The target is a DUF952 domain-containing protein from Saccharomycetales, possibly a single domain of it: MVLYKILNEAPAEAAKDGSVPASTVLPLTPLDAKDGFIHLSTGDQLEGTLNAFFSDSTSVVLLYIDAPNSKESPILEGKTGNRPDSIIKWDWVESRKTYFAHIYGNLTNGDITKVVSITKSGARWENLDL

The starting binder is a nanobody of 116 residues: QVQLVESGGGLVQPRGSLRLSCAASGFTINKYITSWYRQAPGKEREMVSTIVIKNGIINYSDSVKGRFTISRDNAKNTVYLHMNSLKPEDTAVYYCNANIAGKNPWGQGTQVTVSS

Structure prediction before any mutation:
């Protein structure tokens, strides 16, 4: 399944033009560092998350991450055949009444399949072109 | 300034043991993700072990599981890699990395050589 990391802008470490080694570690956002895990969204969770936390943004960057289709996925494996240095866990989020995927560990360039910018077409995030 | 310094590398016989140290300065290591990576000649850098300090979650690569142990000493602001049952394939430069919000410091590396 595809999981998404939402960023305000793409870090240089995320470039998929062949200039960045697959083992390159992406920097944590301040929120991810504070919480001790990397926040991910499913496609179905993007609109809600964008409107809750990115309502003031006119554009964001999505990192596409290919992950096992399981709520208790034990390991994130990179597309390059690199061993993942982190575990995806699905944690219950009481405020949203559902499970969200969190990476416990680092995210590397090799874990990213695609980097896409998306823009808000109106007053809110809707009709996302994924 | 934030800095990581590795030490403890050296020459060791197969089935031997080493303990690597990663001393942090300029930040508190117990709040972040700390990892050991290694790079053998002609190969890409690969993860060896990761510790997510806040949550106590530890990951190992399959090639080192059961042989290597990551640990920490918060009083010394230091993370360790205990390497046992060493094999010639473990020969590499070992790097310490910390993922800090906005920064991703690396040490200079320490050489481990397992001679047959």
């Amino acid at each position: 399944m595809v999981l998404y990391k939402i960023l305000n802008e793409a870090p240089a470490e995320a470039a998929k033009d062949g200039s960045v080694p697959a083992s390159t570690v992406l920097p944590l956002t301040p929120l991810d560092a504070k919480d001790g895990f990397i926040h991910l969204s499913t496609g179905d969770q993007l609109e809600g998350t964008l409107n809750a936390f990115f309502s003031d943004s006119t554009s964001v960057v999505l990192l596409y991450i290919d992950a096992p289709n399981s709520k208790e996925s034990p390991i994130l494996e990179g597309k390059t055949g690199n061993r993942p240095d982190s575990i995806i866990k699905w944690d219950w989020v009481e405020s949203r009444k559902t499970y969200f995927a969190h990476i416990y560990g680092n995210l590397t360039n090799g874990d990213i399949t695609k980097v896409v910018s998306i823009t808000k077409s109106g007053a809110r995030w809707e009709n996302l072109d994924l | 300034q934030v800095q990581l310094v590795e030490s403890g590398g050296g020459l060791v016989q197969p089935r031997g043991s080493l303990r690597l140290s990663c001393a942090a300065s300029g930040f508190t290591i117990n709040k972040y993700i700390t990892s050991w990576y290694r790079q053998a000649p002609g190969k890409e850098r690969e993860m060896v072990s990761t510790i997510v300090i806040k949550n106590g979650i530890i990951n190992y690569s399959d090639s080192v599981k059961g042989r290597f142990t990551i640990s920490r000493d918060n009083a010394k602001n230091t993370v360790y890699l205990h390497m046992n049952s060493l094999k010639p394939e473990d020969t590499a430069v070992y790097y310490c990395n910390a993922n800090i919000a906005g920064k991703n410091p690396w040490g200079q590396g320490t050489q481990v050589t397992v001679s047959s």

The target site includes a loop from V25 to T29, a helical stretch with P30, A33, K34 and D35, and the adjoining G36. Loop residues K79, P84 to S86, G105 and N106, with strand residues I87, K89 and Y104, complete it.

All structures and effects on binding described here come from computational prediction, with no laboratory measurement behind them. Numbering runs sequentially along each chain and follows no antibody scheme. Each candidate carries substitutions in the binder's recognition loops (CDR1 to CDR3) and is compared with the parent sequence, the best design so far.

## Candidate 1: K54W+N99F

Aromatic rings replace a CDR2 lysine and a CDR3 asparagine. The starting binder cannot be placed reliably on the target, so its contacts are unknown. This candidate is predicted to be the weaker binder and is dropped. It also lacks a dependable pose, leaving no structural explanation.

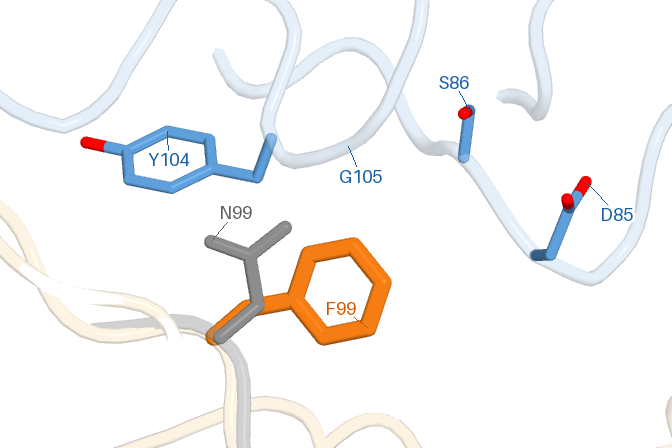
N99F near target D85, S86 and Y104, with the old binder overlaid on the new pose; close-ups show old side chains gray, new ones orange and target residues blue. These views use one predicted model apiece and draw its polar contacts as dashes; the text follows the consensus of the predictions, so the two can differ.

## Candidate 2: S35Y+G102Y

Tyrosines replace two small residues of unknown contacts, in CDR1 and CDR3. Predicted binding trails that of the parent sequence. The pose stays uncertain, so neither ring can be singled out.

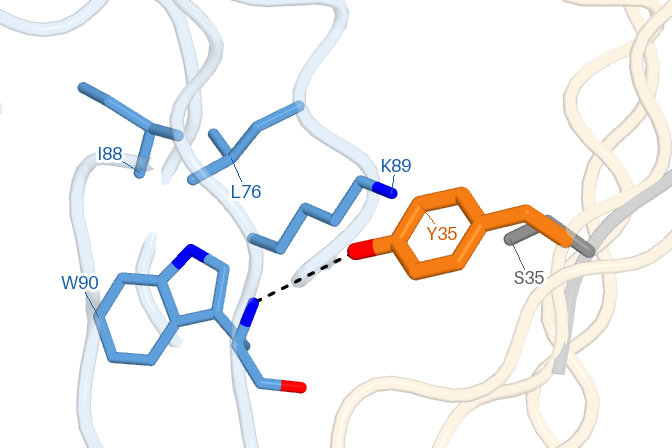
S35Y near target I88, K89 and W90, with the old binder overlaid on the new pose.

## Candidate 3: I33V+N55D

Consider a shorter hydrophobic side chain in CDR1 together with a new negative charge in CDR2. The prediction is reduced binding. Neither design has trustworthy contacts to show why.

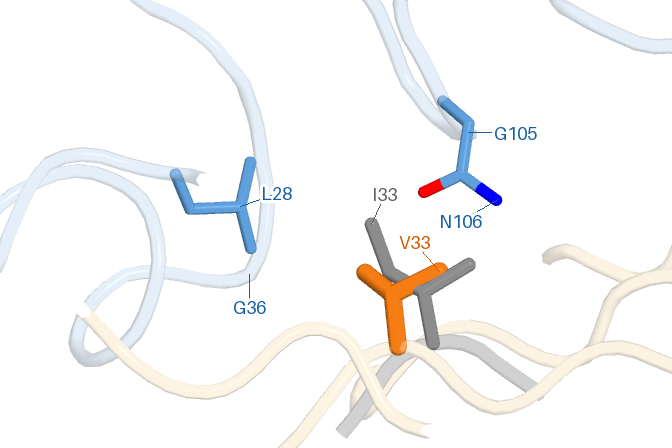
I33V beside target L28, G36, G105 and N106.

## Candidate 4: V52W+K54Y

Both substitutions put large aromatic groups into CDR2. With this pair, modelled binding weakens. The added ring surface does not settle the binder into a definite position.

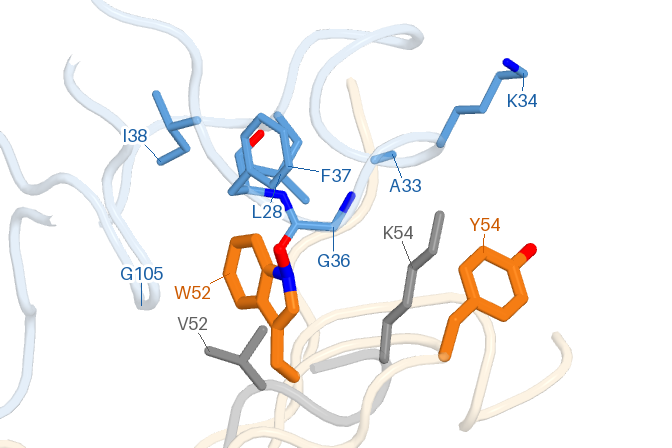
V52W+K54Y with target A33, K34, G36 and F37.

## Candidate 5: K54Y+N59I+N99F

Three charged or polar residues in CDR2 and CDR3 become more hydrophobic. The candidate is expected to bind more weakly, and its placement is again unresolved. The starting design remains the parent sequence.

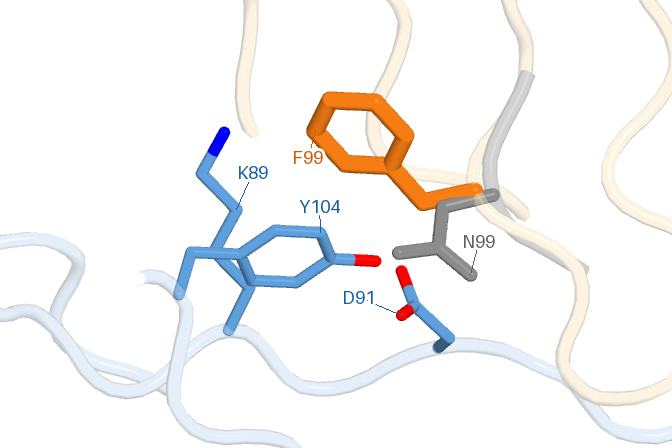
N99F near target K89, D91 and Y104, with the old binder overlaid on the new pose.

## Candidate 6: K31G

This substitution removes a long, positive CDR1 side chain with no established partner. Computed binding surpasses that of the parent sequence, and K31G is carried forward.

A credible pose now emerges, with G31 just grazing target A33. Since glycine offers so little contact, the gain probably comes from losing the lysine's bulk or charge near the target helix, which carries its own lysine, K34.

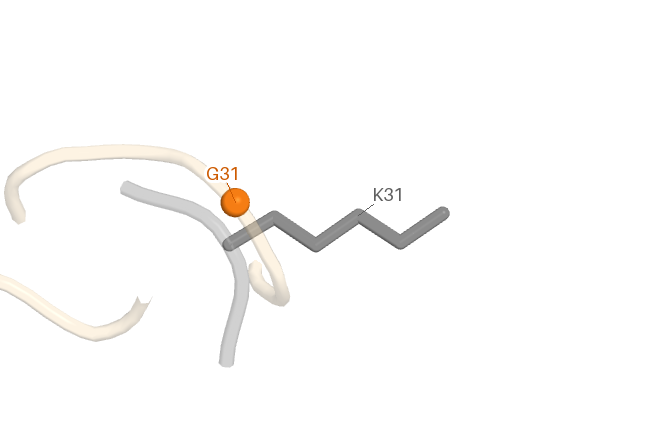
K31G, with no target residue close enough to draw.

## Candidate 7: N99D+G102D

Now two aspartates enter CDR3. Binder N99 hydrogen-bonds to target N106 and the backbone of L26 and L28, and rests against P27 and L28. Binder G102 forms a backbone-to-backbone hydrogen bond with target L28.

The prediction is sharply reduced binding, with no reliable pose. Aspartate lacks the amide hydrogens that asparagine can donate to backbone carbonyls, a plausible cause, although G102D may contribute.

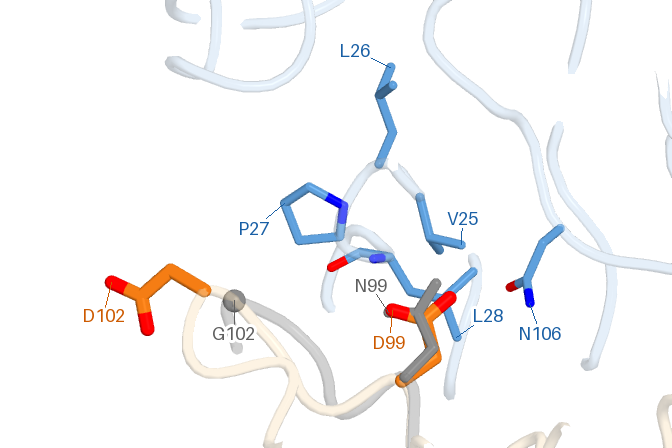
N99D+G102D overlaid on the earlier pose, near target L26, P27, L28 and N106.

## Candidate 8: I33M+N59T

In CDR1, I33 lies against target L28 and G105, while N59 in CDR2 hydrogen-bonds to the backbone of target D85. With both replaced, predicted binding weakens greatly and the pose becomes uncertain. Flexible methionine may fit less snugly than branched isoleucine, or threonine may be too short to reach the backbone.

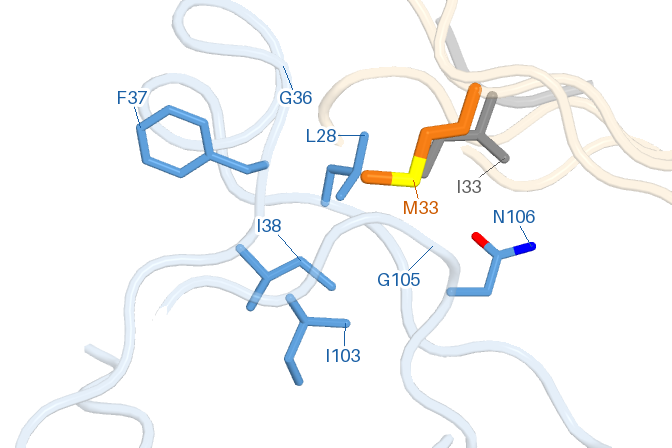
I33M among target L28, G36, G105 and N106.

## Candidate 9: K103R

K103 in CDR3 only brushes target P27, and arginine preserves its charge. The candidate is predicted to be neither clearly stronger nor weaker, so lysine stays. Arginine makes the same faint contact, which suggests a peripheral position.

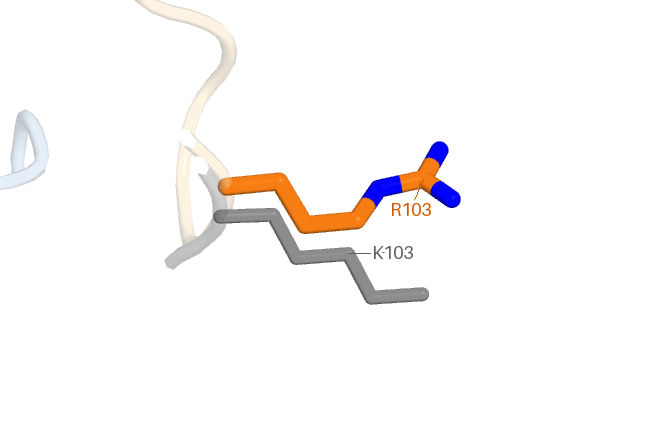
K103R, with no target residue near enough to show.

## Candidate 10: Y32V+I33Q

In CDR1, Y32 lightly touches target A33, and I33 sits against target L28 and G105. Modelled binding falls far behind that of the parent sequence, and no dependable pose remains. A polar amide probably suits the leucine surface poorly, though the loss of the neighbouring ring cannot be excluded as the cause.

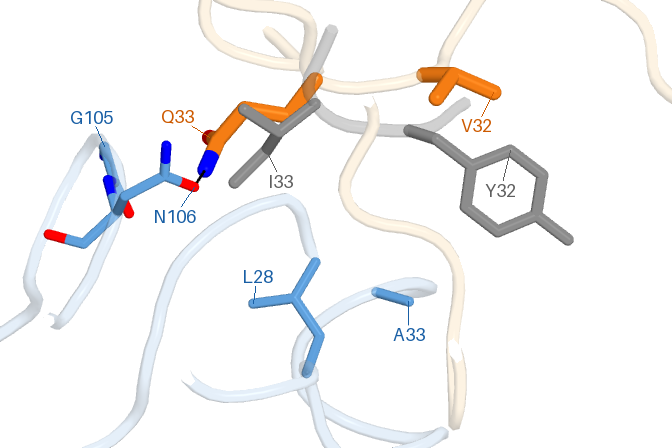
Y32V+I33Q near target L28, A33, G105 and N106.

## Candidate 11: N104Y

Take binder N104 in CDR3, which hydrogen-bonds to the backbone of target V25, and make it tyrosine. The prediction is essentially unchanged binding, and asparagine is retained.

The ring leans on target V25 in place of the hydrogen bond. Binder Y37 loses its packing with that valine, and binder N99 with target P27, so gains and losses may cancel.

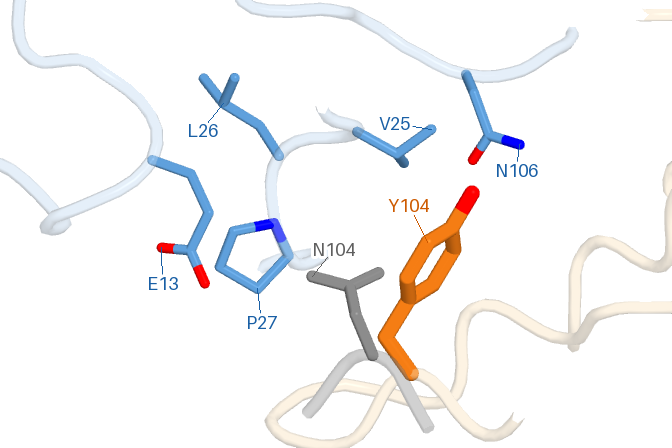
Binder N104Y near target V25, L26, P27 and N106.

## Candidate 12: I29S+G31N

In CDR1, I29 has no lasting target contact and G31 scarcely reaches target A33. With these two substitutions, predicted binding improves greatly, and both are kept.

N31 nestles against target A33 and K34, binder V52 gains contact with target G36, and S29 stays off the interface. A medium-sized, neutral side chain seems to suit the helix, although S29 could help indirectly by altering the loop.

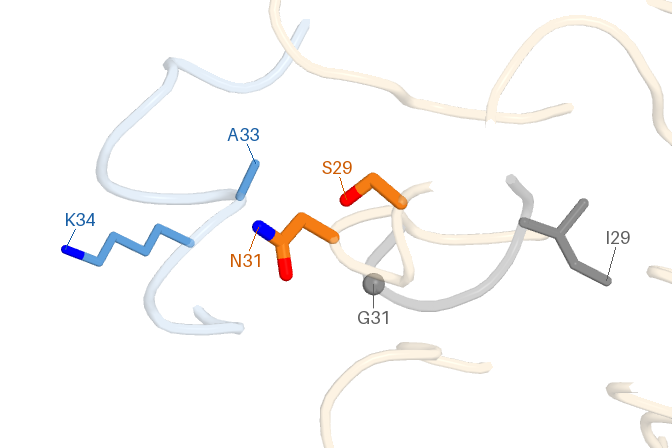
I29S+G31N with target A33 and K34.

## Candidate 13: T50N+G102R

T50 in CDR2 makes no consistent contact, while G102 in CDR3 pairs its backbone with that of target L28. This candidate is predicted to be the stronger binder and becomes the parent sequence.

N50 hydrogen-bonds to the backbone of target D85. R102 preserves the backbone pairing and adds packing against target P30. Either longer side chain could account for the gain.

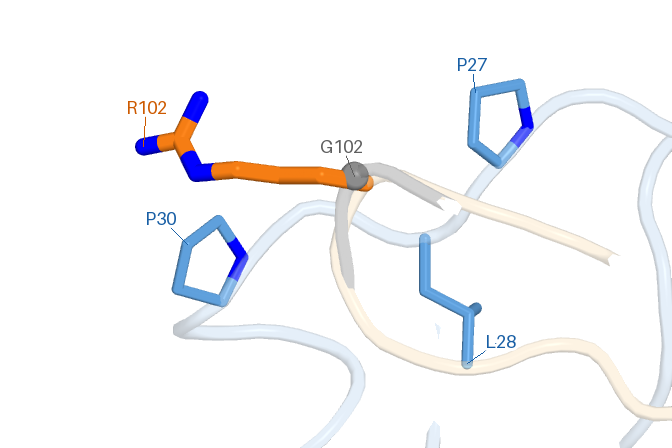
G102R beside target P27, L28 and P30.

## Candidate 14: R102E

This substitution reverses the charge of the CDR3 residue that meets target L28 and P30. Computed binding trails far behind that of the parent sequence, so arginine stays.

E102 lies against target W92 and Y99, outside the previous site. Binder N31 and K54 lose their packing with target K34, and binder N50 loses its bond to target D85. The binder appears to shift, but the contacts do not reveal why.

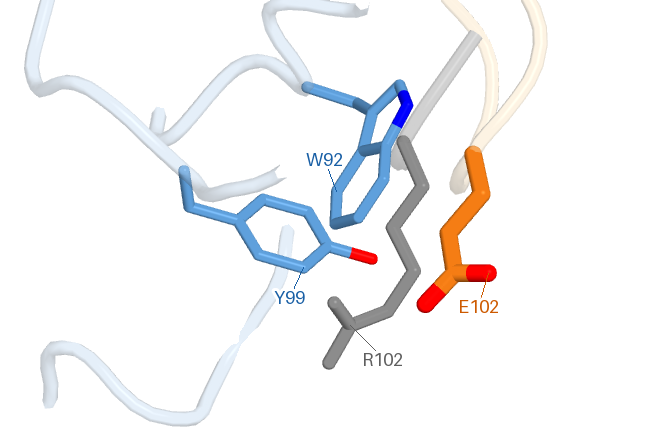
R102E near target W92 and Y99, with the old binder overlaid on the new pose.

## Candidate 15: N50Q+N99Y

Here two asparagines give way to larger residues. Binder N50 bonds to the backbone of target D85. Binder N99 sits against target V25, P27 and L28, bonding to that loop's backbone and to N106.

The prediction is a large loss of binding, with the pose unresolved. Tyrosine probably cannot reproduce the compact hydrogen-bond network at position 99, though N50Q may share the blame.

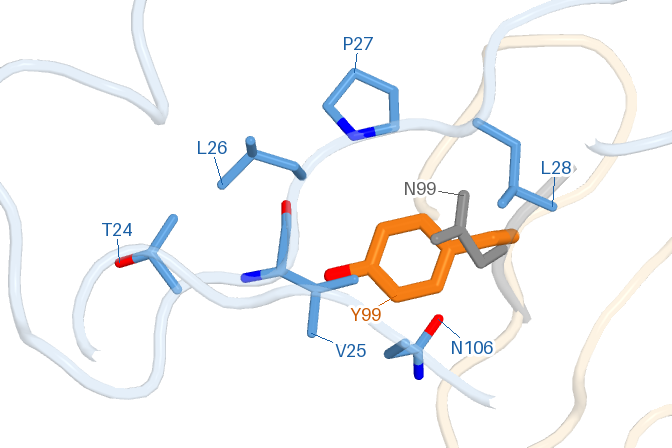
Binder N99Y overlaid on the earlier pose, near target V25 to L28 and N106.

## Candidate 16: I57V+I100T+R102E

I57 in CDR2 rests on target Y104. In CDR3, I100 skims target L28 and R102 engages target L28 and P30. With all three substitutions, modelled binding improves, and the set is carried forward.

V57 and T100 keep their predecessors' contacts, while E102 has no steady partner. Binder N59 gains a hydrogen bond to the backbone of target I87. Binder Y37 and N99 lose packing with target V25, as does binder K54 with target D35.

The smaller valine may let CDR2 settle closer, but nothing isolates it. Since R102E alone is strongly unfavorable in the predictions, its effect evidently depends on the accompanying substitutions.

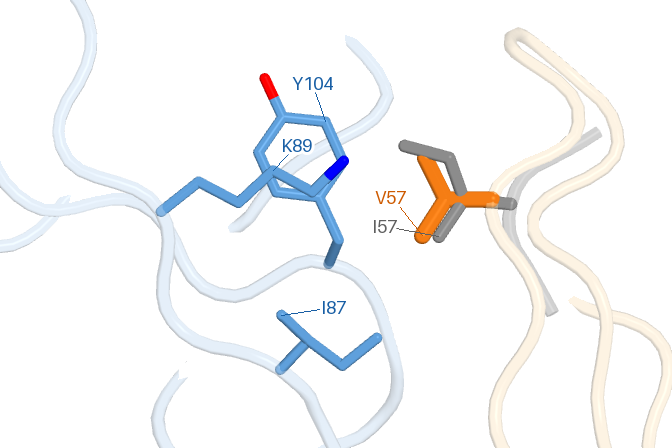
I57V beside target I87, K89 and Y104.

## Candidate 17: N31I+T100A+A101P

N31 in CDR1 contacts target A33 and K34. In CDR3, T100 grazes target L28 and A101 rests on target P30. The candidate is predicted to be the weaker binder and is set aside.

I31 loses contact with the helix, A100 still grazes target L28, and P101 moves to target A33. Binder Y32 gains packing with target L28, A33 and G36. However, binder I33 leaves target L28, and binder S35 and N59 lose their bonds to target N106 and I87, respectively. The rearrangement seems to cost more than it adds.

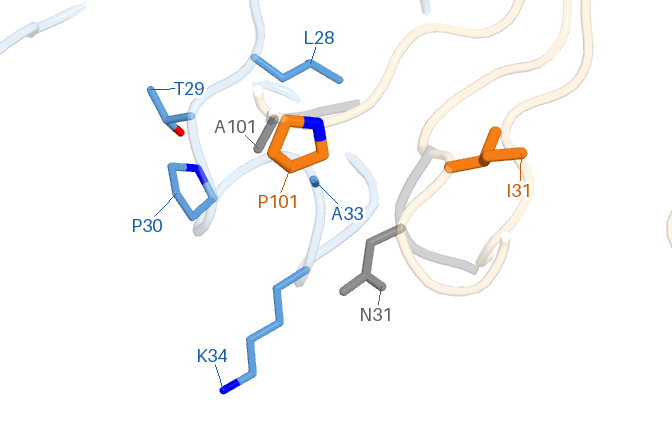
N31I+A101P near target L28, P30, A33 and K34.

## The resulting design

Candidate 16 is the best overall, with a confidently modelled interface and far better predicted binding than the start. Its net substitutions are I29S+K31N+T50N+I57V+I100T+G102E.

Its sequence is: QVQLVESGGGLVQPRGSLRLSCAASGFTSNNYITSWYRQAPGKEREMVSNIVIKNGVINYSDSVKGRFTISRDNAKNTVYLHMNSLKPEDTAVYYCNANTAEKNPWGQGTQVTVSS

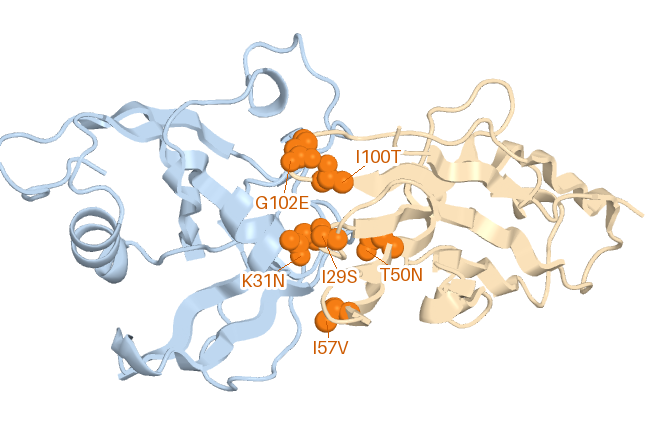
The whole complex, with the target pale blue, the binder pale orange and side chains that differ from the start as orange spheres.

## What this target wants

The predictions favor compact hydrophobic contacts surrounded by polar side chains that bond to exposed target backbone. Around target L28 and N106, they favor branched, nonpolar I33, small hydrogen-bonding S35 and the amide of N99 on the binder. Against the target helix, they favor neutral asparagine at binder position 31 and alanine at 101.

In CDR2, V52 and V57 supply small nonpolar surfaces for target Y104. Binder K54 and N55 bond to the backbone of target K34 and G36, respectively, and binder N59 to that of target I87 and Y104. The framework adds two contacts never varied here: binder M47 against target D85, and a salt bridge from binder D62 to target K79.

Binder positions 103 and 104 tolerate the substitutions tried, while the preference at 102 depends on context. The predictions argue against lysine at 31 and against replacing I33 or N99, although those two are only ever changed alongside other residues. They also give no support to adding aromatic bulk, since no candidate that introduces an aromatic ring improves predicted binding.